Substitutions in an antibody Fv against a Rokubacteria SAF domain-containing protein

Target, a SAF domain-containing protein (possibly a single domain of it) from unclassified Candidatus Rokubacteria: MAAVLHLLKGADVSLPLTVIAQEVRAGDDVTVALLPGAPTPAALPAGVLVRRVGADLSCGQLLDLVFAADRVVTW

Starting Fv: VH: EVQLVQSGAEVKKPGASVKVSCKASGYTITSYPMHWVRQAPGQGLEWIGGINISLGLTIYRRKFQGRVTMTADTSTSTVYMELSSLRSEDTAVYYCARTRFRALAYWGQGTLVTVSS VL: DVQVTQSPSSLSASVGDRVTITCRSSQSLLYYNYNYFFSWYLHKPGKAPQLLIYETSNRASGVPDRFSGSGSGTDFTLTISSLQPEDFATYYCMQGLRLPVTFGQGTKVEIK

The predicted pose of the binder on its target:
């Protein structure tokens, strides 16, 4: 089990949502960081933390999370 | 199984540079940040910095800024830390470490760097 | 930078004793309501540091159940419920919530 950070930039979240669902089923702790301009995904599994850069996180706080995570995935 | 295997001990003169390697196996280095930590004789653990290869990001502790460079070779699954303008106080064991559970769970065996005239 | 102050700097104890080591952070380490970013390490001469406790209170794989961690926010504790001869080592806490990553100064545990 791992702490995974997903960075989302764009509107097409079909593949990210599939991967995130697999990680949640595997017992991973998942955080999603929405970069400026990214829409909020409608269908995230329960227990996924969602944070918006510029609202919930500063850029500095995002950098903190990037280096604290076990794994970082960019979309 | 995650393993981190580091290069061997180095003896350097003041003013020289050292490049320590950390070869990773059991995972993909582009997806996981790598951290570097050192311990000088009689001292505690000190974080040097980290690299995220896929994002092209490095972050260094302020005292090392300008003297440290972290790079990677994805074809050999190896991360490097280079420290320049070496001083006697840089004598330490240098470790690479990778996170799990938001902690440094996987450590290399350490690389002793001795800086002496 | 987040300062982590660890105490005591050293201690001497007998086999079977209960040992308590504390760390105090200069800033709260809560991530929303979670203490995810605090961990404890054992370090013996000539060896790499070994993770003991992650996310404040979870034992790493293979760590005996005499080791336990607790705490929240700024105050964190490692407890060894019944000290064994192999527990002679230096112990470090670490915060990973805010860069730079910082360690406590270490606690050297000596067995009488």
């Amino acid at each position: 089990m791992a702490a995974v950070l997903h960075l989302l930039k764009g509107a097409d979240v079909s593949l990210p949502l599939t991967v995130i669902a697999q990680e949640v089923r595997a017992g991973d702790d998942v955080t999603v960081a929405l970069l400026p301009g990214a829409p909020t995904p409608a269908a995230l599994p329960a227990g996924v933390l969602v944070r918006r850069v510029g609202a919930d996180l500063s850029c500095g706080q995002l950098l903190d999370l990037v280096f604290a995570a076990d794994r970082v995935v960019t979309w | 199984e995650v393993q981190l295997v580091q290069s061997g001990a180095e003896v350097k003169k003041p003013g020289a540079s050292v490049k320590v390697s950390c070869k990773a196996s059991g995972y993909t280095i582009t997806s996981y940040p790598m951290h570097w930590v050192r311990q000088a004789p009689g001292q505690g653990l000190e974080w040097i910095g980290g690299i995220n290869i896929s994002l092209g990001l490095t972050i260094y502790r302020r005292k090392f800024q300008g003297r440290v460079t972290m790079t990677a070779d994805t074809s050999t699954s190896t991360v490097y830390m280079e420290l320049s303008s070496l001083r006697s106080e840089d004598t330490a064991v240098y470790y690479c470490a990778r996170t799990r559970f938001r902690a440094l769970a996987y450590w290399g065996q350490g690389t002793l760097v001795t800086v002496s005239s | 930078d987040v300062q982590v102050t660890q105490s005591p700097s050293s201690l001497s104890a007998s086999v079977g004793d209960r040992v308590t080591i504390t760390c105090r952070s200069s800033q709260s380490l809560l991530y929303y309501n979670y203490n995810y970013f605090f961990s404890w390490y054992l370090h013996k001469p000539g060896k790499a540091p070994q993770l003991l406790i992650y996310e404040t209170s979870n034992r790493a794989s293979g760590v005996p159940d005499r080791f336990s961690g607790s705490g929240s926010g700024t105050d964190f504790t490692l407890t060894i419920s019944s000290l064994q001869p192999e527990d002679f080592a230096t112990y470090y806490c670490m915060q990973g919530l805010r860069l730079p990553v910082t360690f406590g100064q270490g606690t050297k545990v000596e067995i009488k």

Binder residues carry the prefix HC (heavy chain) or LC (light chain), and unprefixed residues belong to the target. Numbering is sequential along each chain and follows no antibody scheme. All structures and binding effects were computed rather than measured.

The site centred on the helical stretch from Leu63 to Ala68, the Ala69–Asp70 loop and the strand that followed. In the starting design, HC Pro33, HC His35 and CDR-H2 surrounded Phe67, while CDR-H1 also met Arg71 and Val72. CDR-H3 lay against Asp70 and the target's N-terminus, and the light chain contacted the helix and Arg51. Each candidate was made from, and compared with, the best design so far, called the working design.

1. HC R102Y had a neutral predicted effect. In CDR-H3, the arginine had formed a salt bridge with Asp29. Tyrosine gave this up and packed against Ala68 and Ala69, keeping the Ala3 contact and the backbone hydrogen bond to Asp70. The added packing may have roughly repaid the lost charge pair. The starting Fv remained the working design.

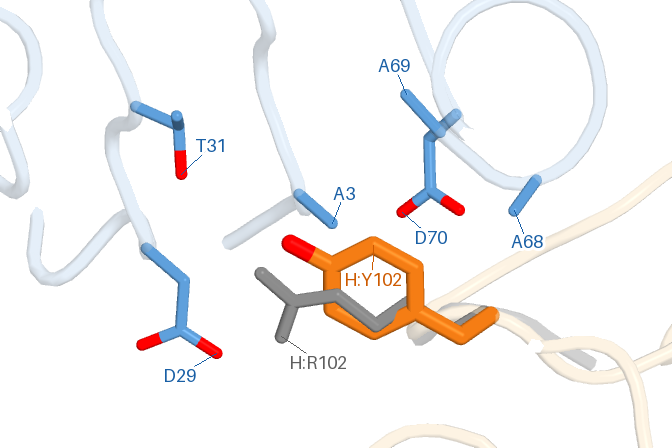
HC R102Y, with the old side chain gray, the new one orange, and target residues including Ala3, Asp29, Ala68 and Asp70 blue. The close-ups each come from a single predicted structure, whose polar contacts are dashed; some don't hold up in repeat predictions, and the text doesn't count them.

2. For HC R102Y/LC V101Q, the predicted effect was positive. The tyrosine made the same trade as before. In CDR-L3, valine had made no lasting target contact, whereas glutamine just reached Phe67 and Ala68. Since the tyrosine alone had been neutral, the longer, polar glutamine probably supplied the gain, at least in this pairing. Both substitutions were carried forward.

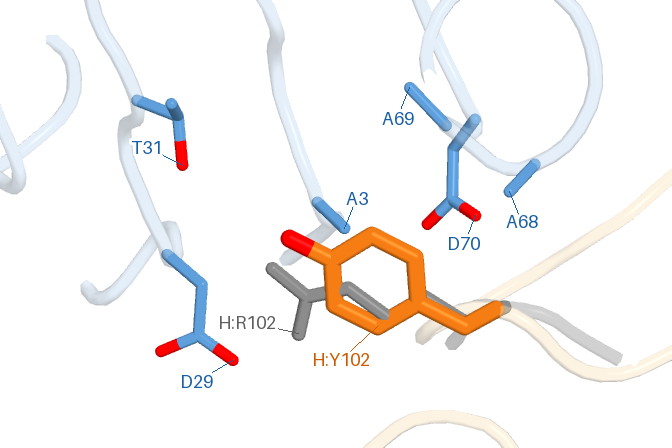
HC R102Y beside target Ala3, Asp29, Ala68, Ala69 and Asp70.

3. HC Y32Q/LC Q101M gave a negative predicted effect and was dropped. In CDR-H1, glutamine still lay against Asp70 and Arg71, and in CDR-L3, methionine grazed Phe67 and Ala68 as its predecessor had. These similar contacts explained little. Losing either the aromatic ring or the light-chain amide could have mattered.

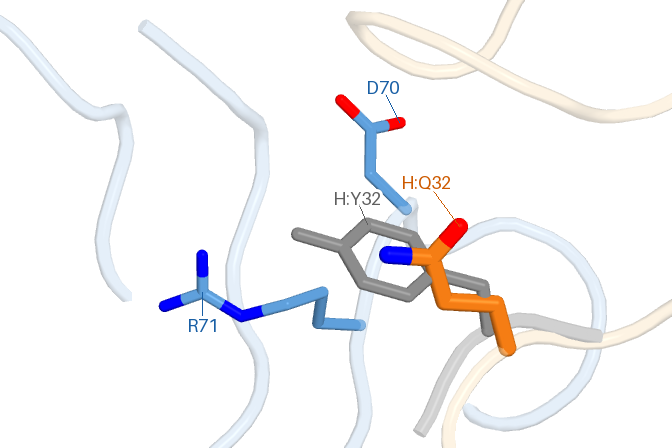
HC Y32Q beside target Asp70 and Arg71.

4. The predicted effect of HC T99R was strongly positive. This CDR-H3 threonine had hydrogen-bonded to Asp70 and the Ala69 backbone. Arginine instead bonded to the Phe67 backbone and lay along Ala68 and Asp70, and LC Gln101 also gained a bond to the Phe67 backbone. Carbonyls at the end of a helix often lack partners, so a long, positively charged donor plausibly suited this spot. The candidate became the working design.

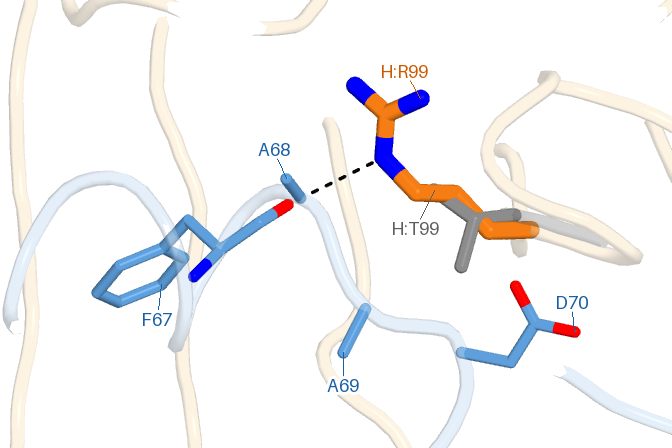
HC T99R with target Phe67, Ala68, Ala69 and Asp70.

5. LC L30V was neutral in its predicted effect. Neither leucine nor valine at this CDR-L1 position held a steady contact with the target, so shortening the side chain presumably mattered little to the interface. The leucine was kept.

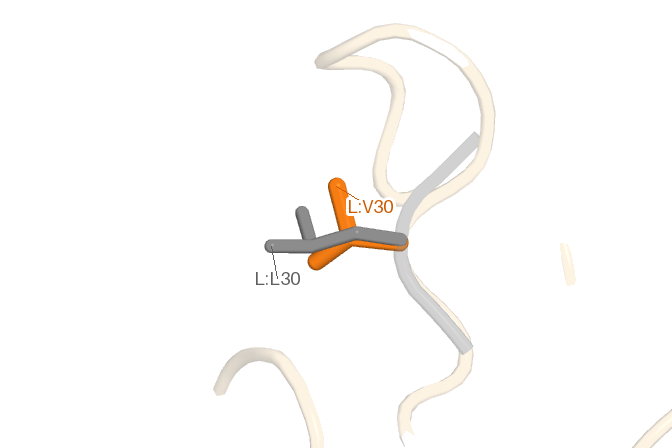
LC L30V, with no target residue near enough to be drawn.

6. With HC I59F, the predicted effect was again neutral. Phenylalanine in CDR-H2 contacted Phe67 as isoleucine had, but HC Pro33, HC Asn52 and HC Leu57 lost their packing against that ring. The larger side chain seemed to replace its neighbours' contacts without adding to them, and it was not adopted.

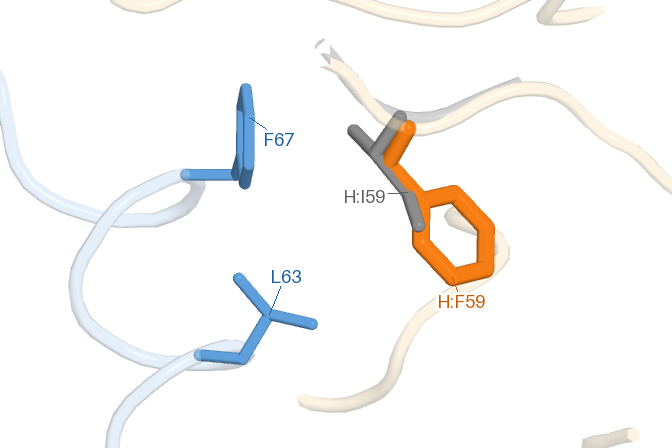
HC I59F near target Leu63 and Phe67.

7. HC R99I/LC Y31S had a strongly negative predicted effect. Isoleucine, with no side-chain donor, only brushed the end of the helix, and the bonds from HC Arg99 and LC Gln101 to the Phe67 backbone disappeared. HC Tyr102 also lost its backbone bond to Asp70. In CDR-L1, the small serine gave up the tyrosine's contact with Leu65. The result fitted an important role for the arginine, although either substitution could have contributed. Both were discarded.

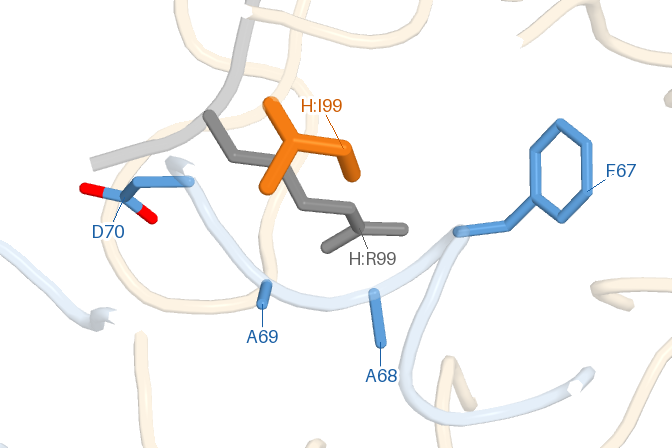
HC R99I with target Phe67, Ala68, Ala69 and Asp70.

8. The pair HC R100F/LC L99V produced a neutral predicted effect. In CDR-H3, phenylalanine lost the arginine's hydrogen bond to the Met1 backbone. In CDR-L3, valine kept the backbone bond to Asp64 but not the leucine's packing against Leu63, Asp64 and Phe67. The contacts did not show why these losses were tolerated. The working design stayed as it was.

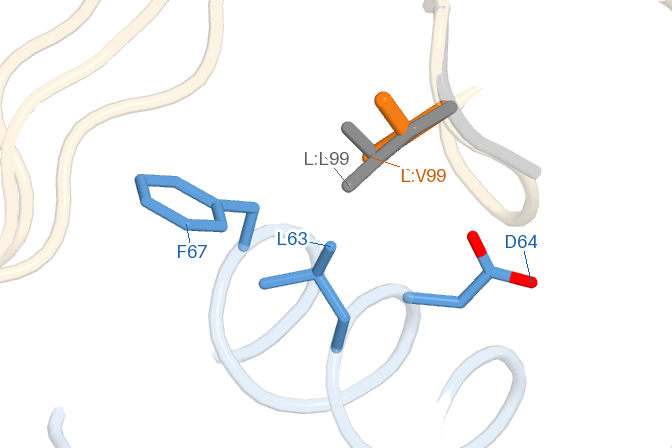
LC L99V beside target Leu63, Asp64 and Phe67.

9. For HC G50I, the predicted effect was strongly negative. The CDR-H2 glycine had sat just within reach of Phe67. The isoleucine variant could not be placed reliably on the target, so its contacts were unknown. A branched side chain may have crowded the space that Phe67 needed. Glycine was retained.

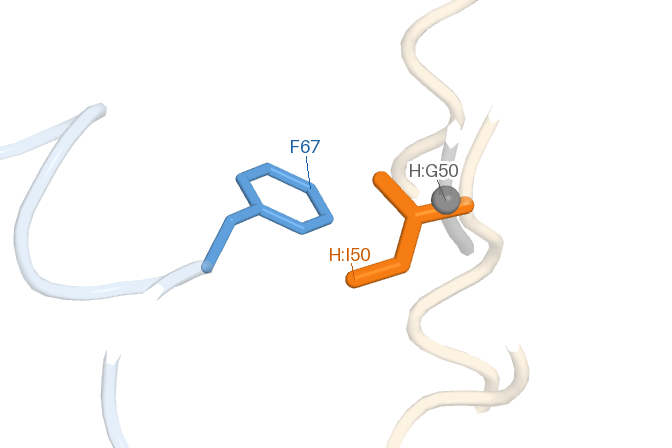
HC G50I with target Phe67.

10. HC Y32V/HC Y102F also had a strongly negative predicted effect. Valine in CDR-H1 touched Arg71 but no longer Asp70. Phenylalanine in CDR-H3 kept the Ala3 contact and the backbone bond to Asp70, but rested against Asp29 in place of Ala68 and Ala69. HC Arg99 lost its Asp70 packing too. Thinner coverage of this loop was a likely cause, though neither substitution could be singled out, and neither was kept.

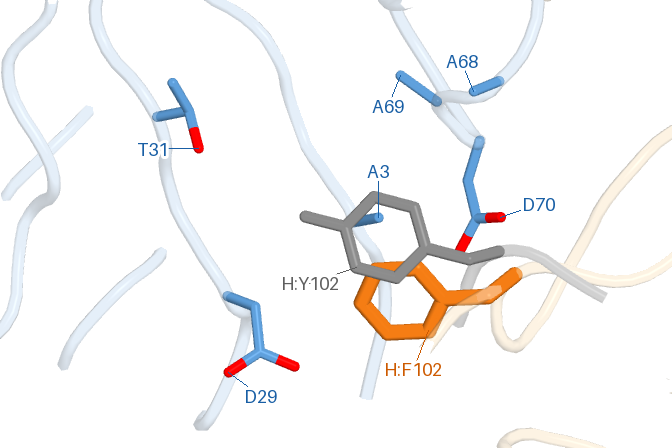
HC Y102F among target Ala3, Asp29, Ala68, Ala69 and Asp70.

11. The predicted effect of HC Y102V was negative. Valine preserved the backbone bond to Asp70 but lost the packing against Ala3, Ala68 and Ala69, and neighbouring CDR-H3 residues lost contacts with Met1 and Ala2. New light-chain contacts apparently did not compensate. Valine was probably too short for this position, and the tyrosine stayed.

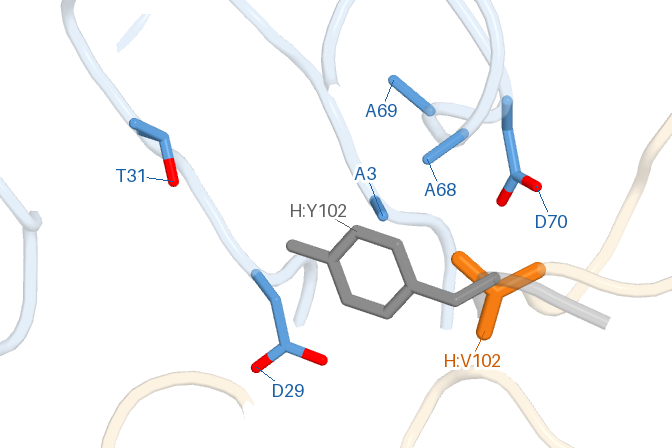
HC Y102V among target Ala3, Asp29, Ala68, Ala69 and Asp70.

12. HC N52L brought a positive predicted effect. The CDR-H2 asparagine had packed against Phe67, while leucine spanned both Phe67 and Val72. A nonpolar side chain of similar size likely matched this hydrophobic patch better. The gain came even though HC Leu55 lost contact with Leu7 and Val66, and HC Tyr32 lost a hydrogen bond to Arg71. The substitution joined the working design.

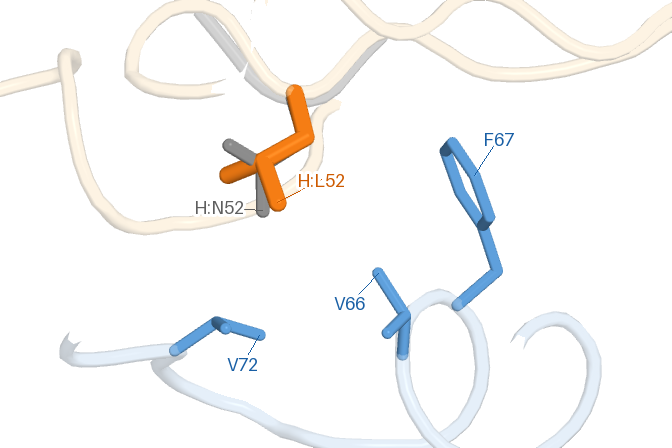
HC N52L near target Val66, Phe67 and Val72.

13. A neutral predicted effect followed from HC S31R. Arginine in CDR-H1 kept the serine's Arg71 contact and its main-chain hydrogen bond with the Val72 backbone, and added packing against Val73. It also put a positive charge close to Arg71, which may have cancelled any benefit. The serine was kept.

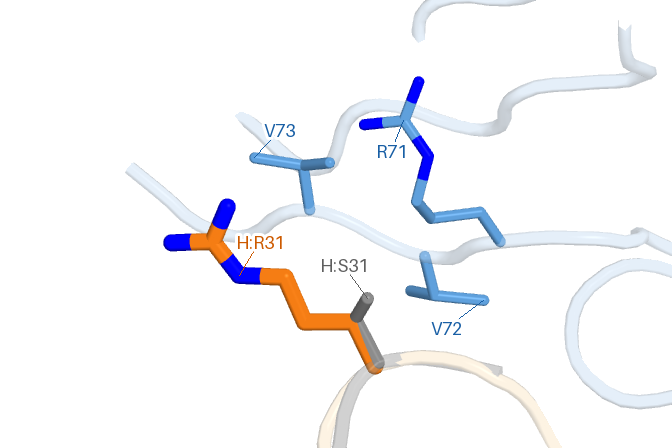
HC S31R beside target Arg71, Val72 and Val73.

14. For HC S54V/LC L97K, the predicted effect was neutral. Valine in CDR-H2 skimmed Val72, as serine had, and also Thr74. Lysine in CDR-L3 made only the same glancing contact with Asp64 as leucine, without a salt bridge. Both positions appeared peripheral, and neither substitution was carried forward.

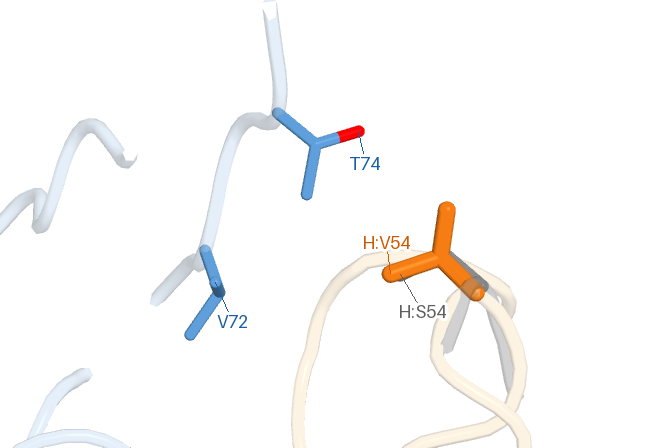
HC S54V near target Val72 and Thr74.

15. LC Y32Q had a neutral predicted effect and was not adopted. The CDR-L1 tyrosine had lain against Arg51 and hydrogen-bonded to the Asp56 backbone. Glutamine contacted Leu49 instead, while HC Tyr102 gained a hydrogen bond to Asp29. This edge of the site seemed to accept alternative arrangements.

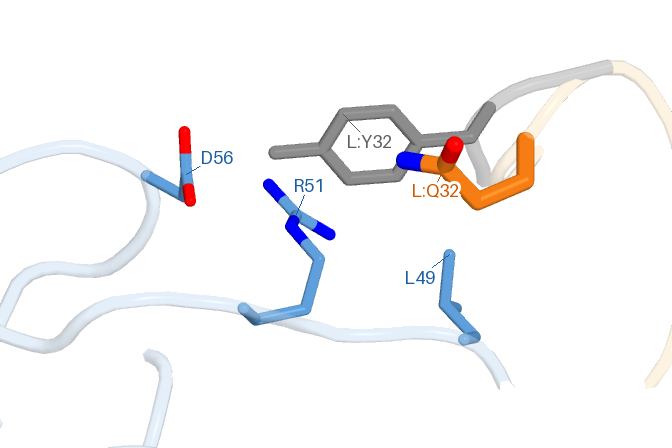
LC Y32Q with target Leu49, Arg51 and Asp56.

16. With HC Y32Q/LC L99M, the predicted effect was negative. Glutamine kept the Arg71 contact but lost Asp70. Methionine retained the Phe67 contact and the backbone bond to Asp64, but exchanged packing against Leu63 and Asp64 for Ala68. HC Arg99 also lost its Asp70 packing, and LC Gln101 its bond to Phe67. A poorer fit around the helix end may have been responsible, but the two substitutions could not be separated. Both were dropped.

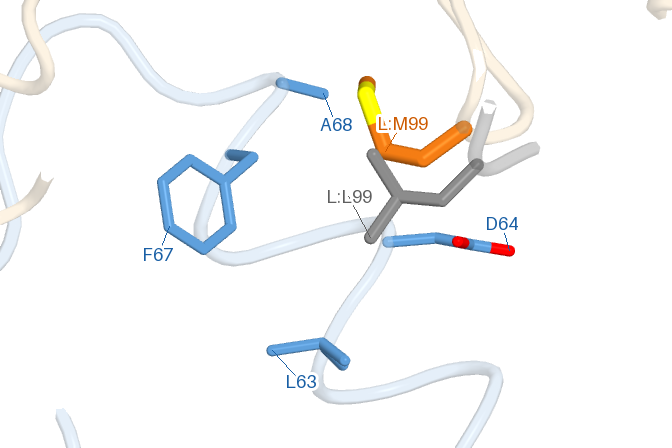
LC L99M beside target Leu63, Asp64, Phe67 and Ala68.

The best design overall was candidate 12, carrying HC N52L/HC T99R/HC R102Y/LC V101Q. Its predicted effect relative to the start was strongly positive, and its interface was modelled with confidence.

Final Fv: VH: EVQLVQSGAEVKKPGASVKVSCKASGYTITSYPMHWVRQAPGQGLEWIGGILISLGLTIYRRKFQGRVTMTADTSTSTVYMELSSLRSEDTAVYYCARRRFYALAYWGQGTLVTVSS VL: DVQVTQSPSSLSASVGDRVTITCRSSQSLLYYNYNYFFSWYLHKPGKAPQLLIYETSNRASGVPDRFSGSGSGTDFTLTISSLQPEDFATYYCMQGLRLPQTFGQGTKVEIK

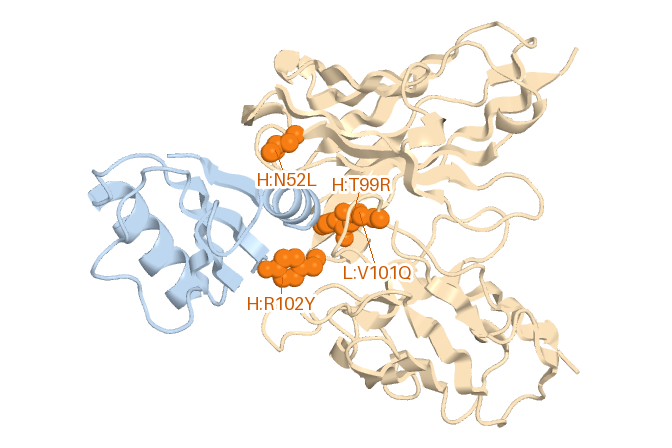
The whole final complex, with the target pale blue, the binder pale orange and the side chains that differ from the start as orange spheres.

The predictions favored a binder that enclosed the Phe67 ring in mostly nonpolar side chains while offering hydrogen bonds to its backbone. HC Pro33, HC Leu52, HC Leu57 and HC Ile59 supplied the packing, with HC Leu52 extending it to Val72. HC His35, HC Arg99 and LC Gln101 supplied the bonds, and the long, cationic HC Arg99 gave the largest predicted gain. Around Ala3 and the Ala69–Asp70 loop, the predictions favored a large side chain at HC 102, where tyrosine and arginine fared alike, together with CDR-H3 backbone bonds to Asp70.

The predictions disfavored a bulky isoleucine in place of HC Gly50 and a short valine at HC 102. Every candidate that replaced HC Tyr32 or HC Arg99 also fared worse, which argued for keeping both, although each carried a second substitution. Extra bulk at HC 59, a positive charge beside Arg71 and substitutions at the rim of the site brought no predicted gain.